Nanobody edits against an eL8/eL30/eS12/Gadd45 domain protein

The target is Ribosomal protein eL8/eL30/eS12/Gadd45 domain-containing protein: MPGNILFALSLCRKAGALVMGFDSVKDSVGKGKAQLVLCAGDLSEGTRRRVGAFCEDWVEVADLPETQFALAQISKKTTGVFAVTDPELAKLCRKNLAAQAANQKEERPCQ

The starting nanobody, numbered sequentially along its chain, is: QVQLQESGGGLVQAGGSLRLSCAASGNTLSTRSVGWYRQAPGKEREFVAAILRGDLTFYADSVKGRFTISRDNAKNTVYLQMNSLKPEDTAVYYCASGKRKYWGQGTQVTVSS

This is the structural model for those sequences.
Amino acid sequence: MPGNILFALSLCRKAGALVMGFDSVKDSVGKGKAQLVLCAGDLSEGTRRRVGAFCEDWVEVADLPETQFALAQISKKTTGVFAVTDPELAKLCRKNLAAQAANQKEERPCQ
Amino acid sequence: QVQLQESGGGLVQAGGSLRLSCAASGNTLSTRSVGWYRQAPGKEREFVAAILRGDLTFYADSVKGRFTISRDNAKNTVYLQMNSLKPEDTAVYYCASGKRKYWGQGTQVTVSS
């Protein structure tokens, strides 16, 4: 089930509800527009801490398993920080992340 | 259990000032981000300002430069100083905490022209 979150992000982008890049995301959070912030799985610790500092317990942050290179098919540039500004599309992203995580934990018991 | 109470609303002339207070019982606001929203009749609730635990502040474009959010940890209170008030600032003002799960009952601000 690859690409569940990538599919959801593509929908966000088509709807004009996807903010891409650290500075743009920070601005979106600071104006009360960001509903969900997402971080690539290979985001540096320093950058991840900076995202945490401007979101804290105010805006939810989700850590993605996808790398910045995988996410580049959405952003068309290498960036690891995204925000969704539409509340319903943010719900879709959360749902797809949960479904993706559940599928990745679905392993047959061997013994 | 968190109880949030807004105060400081009232009637004021355009160009005037008010200071709203958000006080909490049952939980410490100093360890949480706190924000203000407002809702005018017939309109959706809109973001006004927020202050994070690290005292980083956020403002909606419509209030930037006129409103100031601040925190007094000793009093467990967050303030919204509203200067240069305009009739379009007329609304019920709500404070929120805990990922915006906890809301106060609101305080009315009315700005007459």

Every structure and binding effect described here is predicted by computer, and none is measured in a laboratory.

1. With the starting nanobody as the reference, we make Arg32Leu, Arg53Tyr and Arg100Ile. Arg32 grazes the target's Asp57, Arg53 forms a salt bridge and a backbone hydrogen bond with its Glu56, and Arg100 rests against its Trp58. Predicted affinity is far lower, and the complex cannot be modelled reliably. Removing so much positive charge beside an acidic loop is a plausible cause.

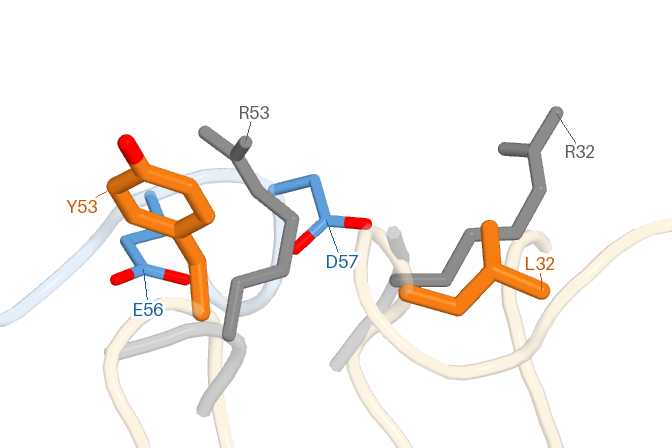
Arg53Tyr and Arg32Leu are overlaid on the reference pose near target Glu56 and Asp57, with old side chains gray, new ones orange and target residues blue. In every panel, a dashed line is a polar contact in that particular model; the discussion ignores those that don't recur across predictions.

2. Next come Leu52His, Phe58Glu and Tyr59Asn in CDR2. Leu52 lies against target Phe54, Glu56 and Trp58, Phe58 covers target Val29, Gly30 and Trp58, and Tyr59 brushes target Gly30 and Lys31. The mutant is predicted to impair binding severely, with no dependable pose. Polar groups probably suit this largely hydrophobic patch poorly.

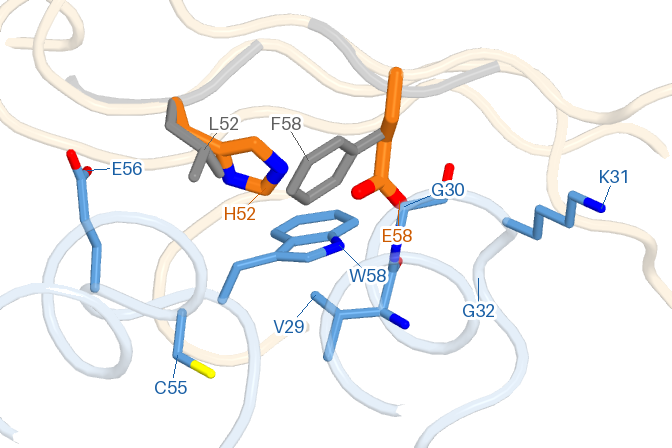
Leu52His and Phe58Glu are overlaid on the reference pose, with target Val29, Gly30, Glu56 and Trp58.

3. Now take Tyr59Val alone, replacing the ring that skims the target's Gly30 and Lys31. Predicted affinity is essentially unchanged, so the reference stays. Valine still grazes Gly30, and the ring appears dispensable at this edge.

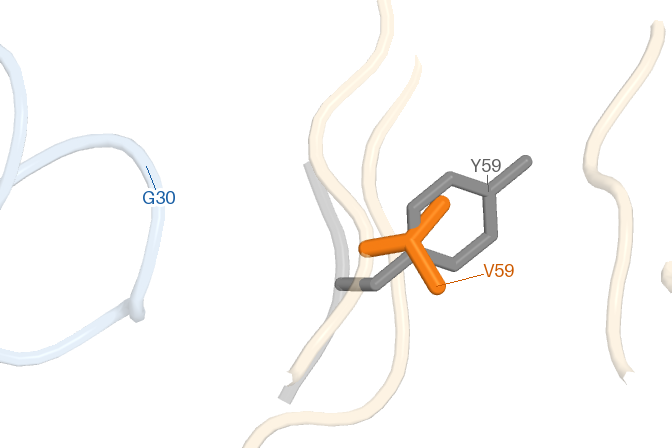
Tyr59Val is shown beside target Gly30.

4. This mutant combines Ser33Thr and Gly35Leu in CDR1 with Phe58His. Ser33 hydrogen-bonds to target Glu56 and Asp57 and sits against target Trp58, which Gly35 grazes and Phe58 helps cover. Together the edits are predicted to impair binding greatly, and the pose becomes uncertain. Crowding around the tryptophan could be responsible, as could the more polar histidine.

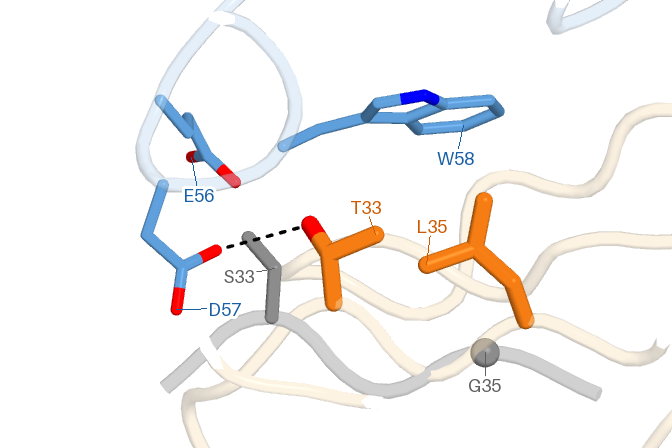
Ser33Thr and Gly35Leu appear with target Glu56, Asp57 and Trp58.

5. Leu52Tyr changes only the leucine nestled against target Phe54, Glu56 and Trp58. Predicted affinity is much lower, and no trustworthy pose emerges. The likely lesson is shape: a long, rigid ring may not fit where a compact leucine does.

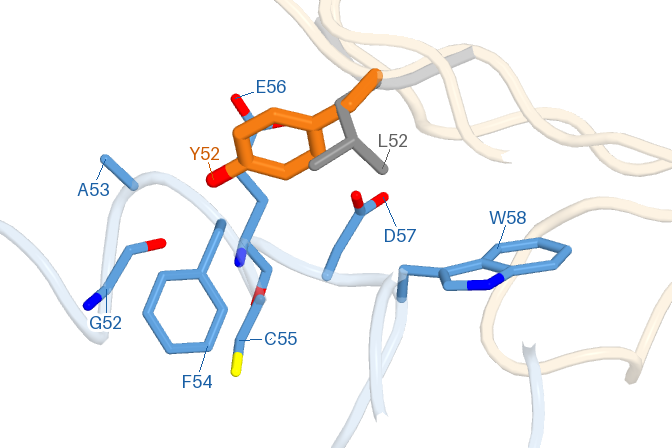
Leu52Tyr is overlaid on the reference pose, with target Phe54, Glu56 and Trp58.

6. Ser33Gln lengthens the residue that hydrogen-bonds to the target's Glu56 and Asp57 beside its Trp58. The edit is predicted to impair binding, leaving the docking unresolved. Glutamine can form hydrogen bonds too, but it probably reaches too far for partners this close to the nanobody's backbone.

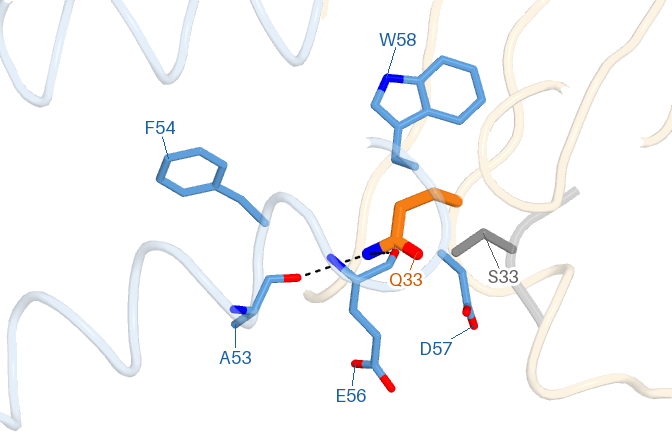
Ser33Gln is drawn with target Glu56, Asp57 and Trp58.

7. We pair Phe58Leu with Lys99Leu in CDR3. Phe58 spans target Val29, Gly30 and Trp58, while Lys99 leans on target Asp57. Predicted affinity is lower, without a reliable pose. Leucine may cover the hydrophobic patch less well than a ring, although the lysine edit could also contribute.

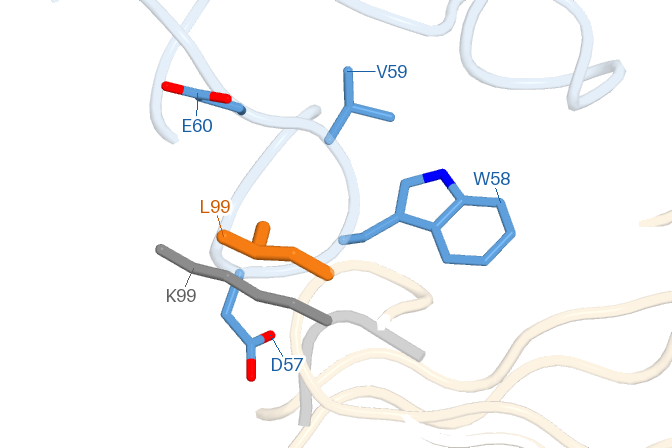
Lys99Leu is shown with target Asp57, Trp58, Val59 and Glu60.

8. Val34Phe enlarges a CDR1 residue that makes only glancing contact with target Trp58. Here predicted affinity is higher, and the mutant becomes the reference. Phenylalanine is just as marginal a contact, but the nanobody's Arg32 gains a backbone hydrogen bond to target Asp57. The effect may be indirect, with the larger side chain adjusting how CDR1 sits.

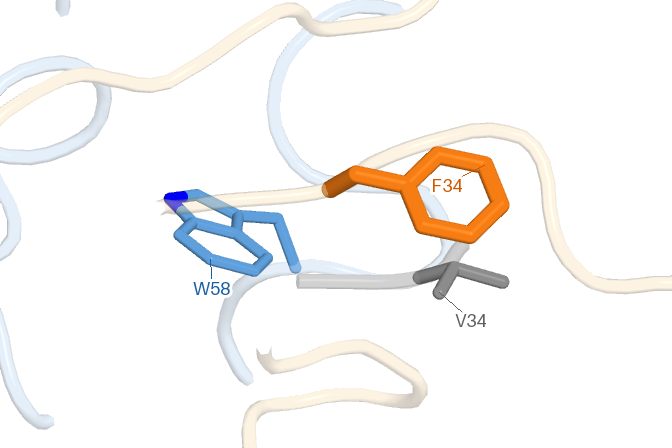
Val34Phe appears near target Trp58.

9. Keeping Phe34, we add Gly35Trp, Ala50Gln and Phe58Gln. In this reference, Gly35 and Ala50 graze target Trp58, Ala50 also brushes target Gly30, and Phe58 rests on target Lys26, Asp27 and Gly30. The combination is predicted to impair binding heavily, and no convincing pose is found. The larger residues may fill space the target's tryptophan needs, while the loss of Phe58 removes a broad packing surface.

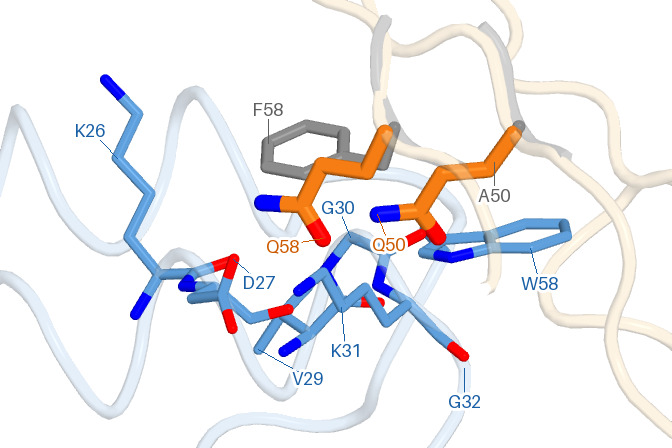
Phe58Gln and Ala50Gln are overlaid on the reference pose, with target Lys26, Asp27, Gly30 and Trp58.

10. Arg32Thr and Ser33Gly alter neighbours that both hydrogen-bond to target Asp57, with Ser33 also touching target Trp58. Predicted affinity is far lower, and the nanobody's placement is uncertain. Losing the serine hydroxyl and loosening the loop with glycine could explain this, though the arginine's charge disappears as well.

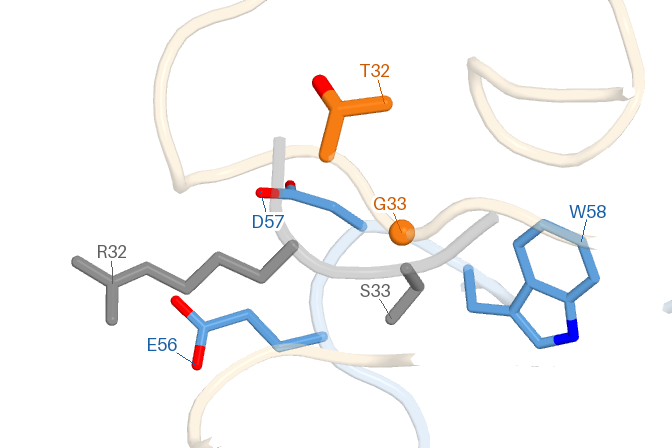
Ser33Gly and Arg32Thr are drawn with target Glu56, Asp57 and Trp58.

11. The next pair is Tyr59Ile and Lys99Phe. Tyr59 skims target Lys31, while Lys99 makes a backbone-to-backbone hydrogen bond with target Asp57 and lies along target Asp57, Trp58 and Val59. These edits are predicted to improve binding, and both enter the reference. Ile59 only grazes target Gly30. Phe99 keeps the backbone bond and packs against Asp57, Val59 and Glu60 of the target. Nearby, the nanobody's Arg53 gains a backbone bond to target Glu56, while Phe47 and Phe58 give up some packing. A ring lying along the target's strand is an attractive explanation, but neither edit is tested alone.

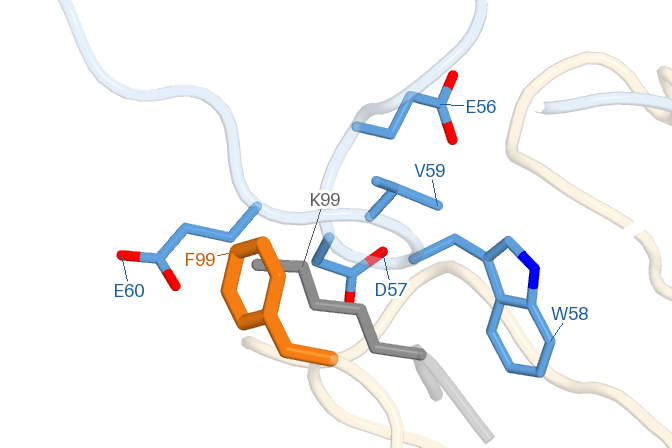
Lys99Phe is shown with target Asp57, Trp58, Val59 and Glu60.

12. Now consider Arg32Tyr, Gly54His and Gly98Arg. Arg32 has its backbone bond to target Asp57, Gly98 just brushes that aspartate, and Gly54 has no persistent partner. Predicted affinity is higher, and all three edits are carried forward. His54 hydrogen-bonds to target Glu56 and packs against it, while Arg53 gains a salt bridge to target Asp57. Tyr32 and Arg98 only graze Asp57. Fuller pairing with the acidic loop probably helps, although the credit cannot be divided among the edits.

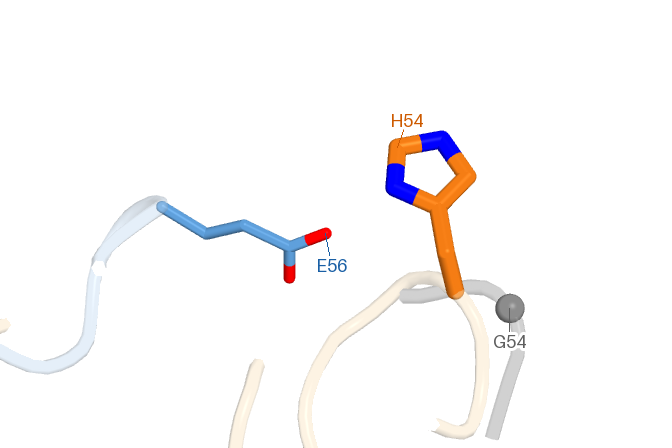
Gly54His appears beside target Glu56.

13. From there we make Phe34Met, Arg98Glu and Phe99Met. Phe34 and Arg98 lightly touch target Trp58 and Asp57, respectively, and Phe99 bonds to the Asp57 backbone while lying along target Val59 and Glu60. This mutant is predicted to impair binding. Its contacts largely persist, and Met99 and Phe58 even add packing on target Trp58, so lost contacts do not explain the result. Glu98 may be repelled by the acidic loop, or the two rings may be missed.

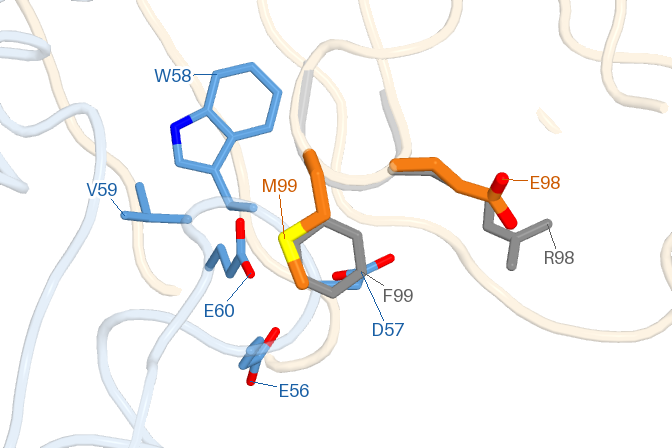
Phe99Met and Arg98Glu are drawn with target residues Glu56 through Glu60.

14. Thr31Val changes a residue with no lasting target contact, and Phe99Leu replaces the ring on target Asp57, Val59 and Glu60. Predicted affinity comes out lower. Val31 grazes Asp57, and Leu99 keeps the ring's contacts while adding target Trp58. Again the contacts offer no clear explanation, though this mutant and the previous one both fit a preference for phenylalanine at 99.

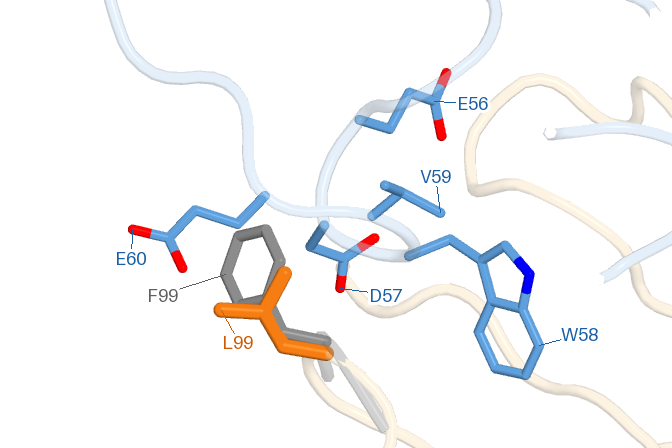
Phe99Leu is shown with target residues Glu56 through Glu60.

15. Lys101Gln removes a CDR3 charge that has no regular contact with the target. Predicted binding is about the same, and the reference is retained. Glutamine finds no steady partner either, suggesting that this charge is too remote to matter much.

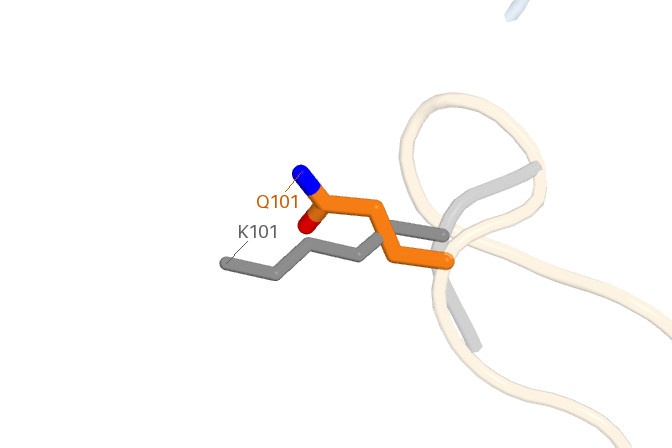
Lys101Gln is shown with no target residue close enough to draw.

16. We combine Ser33Lys, Ile59Val and Phe99His. Ser33 bonds to target Glu56 and Asp57, Ile59 brushes target Gly30, and Phe99 lies along target Asp57, Val59 and Glu60. The edits are predicted to impair binding sharply, and no reliable pose remains. Valine at 59 is tolerated in the third mutant, so suspicion falls on the others. Lysine may be too long for the serine's site despite its complementary charge, and histidine may pack less well than phenylalanine.

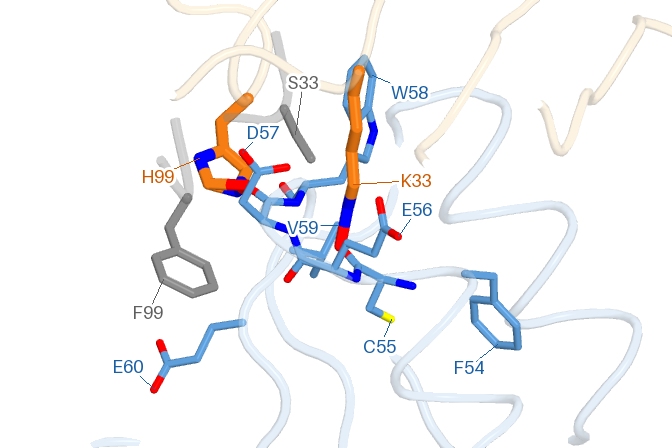
Ser33Lys and Phe99His appear with target Glu56, Asp57, Trp58, Val59 and Glu60.

The best design overall is the twelfth mutant, carrying Arg32Tyr, Val34Phe, Gly54His, Tyr59Ile, Gly98Arg and Lys99Phe. Its predicted affinity is far higher than that of the starting nanobody, and its interface is modelled with confidence.

Its sequence is: QVQLQESGGGLVQAGGSLRLSCAASGNTLSTYSFGWYRQAPGKEREFVAAILRHDLTFIADSVKGRFTISRDNAKNTVYLQMNSLKPEDTAVYYCASRFRKYWGQGTQVTVSS

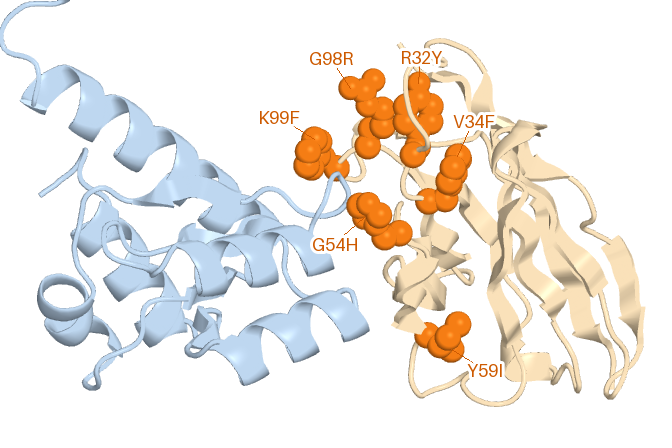
The whole final complex shows the target in pale blue, the nanobody in pale orange and the side chains that differ from the start as orange spheres.

So what does this target want? The predictions favor a close enclosure for its Trp58, supplied by the nanobody's Ser33, Tyr37, Ala50, Leu52, Ala96 and Arg100. They favor hydrogen-bond donors and positive charge facing its Glu56 and Asp57: a small serine at 33, arginine at 53 and, as part of a group of edits, histidine at 54.

Around that core, the favored design places Leu52 and Leu56 on target Phe54, Phe58 on target Val29 and Gly30, and Phe47 on target Lys31 and Gly32. Phenylalanine also appears to suit nanobody position 99, along the target's strand, and position 34, where it seems to act indirectly. Positions 59 and 101 tolerate valine and glutamine, respectively.

The clearest changes to avoid are glutamine at 33 and tyrosine at 52, each predicted to impair binding on its own. Mutants with combined edits also caution against bulk at 35 and 50, replacing Phe58 or Phe99, and removing positive charge or adding negative charge near the target's acidic loop.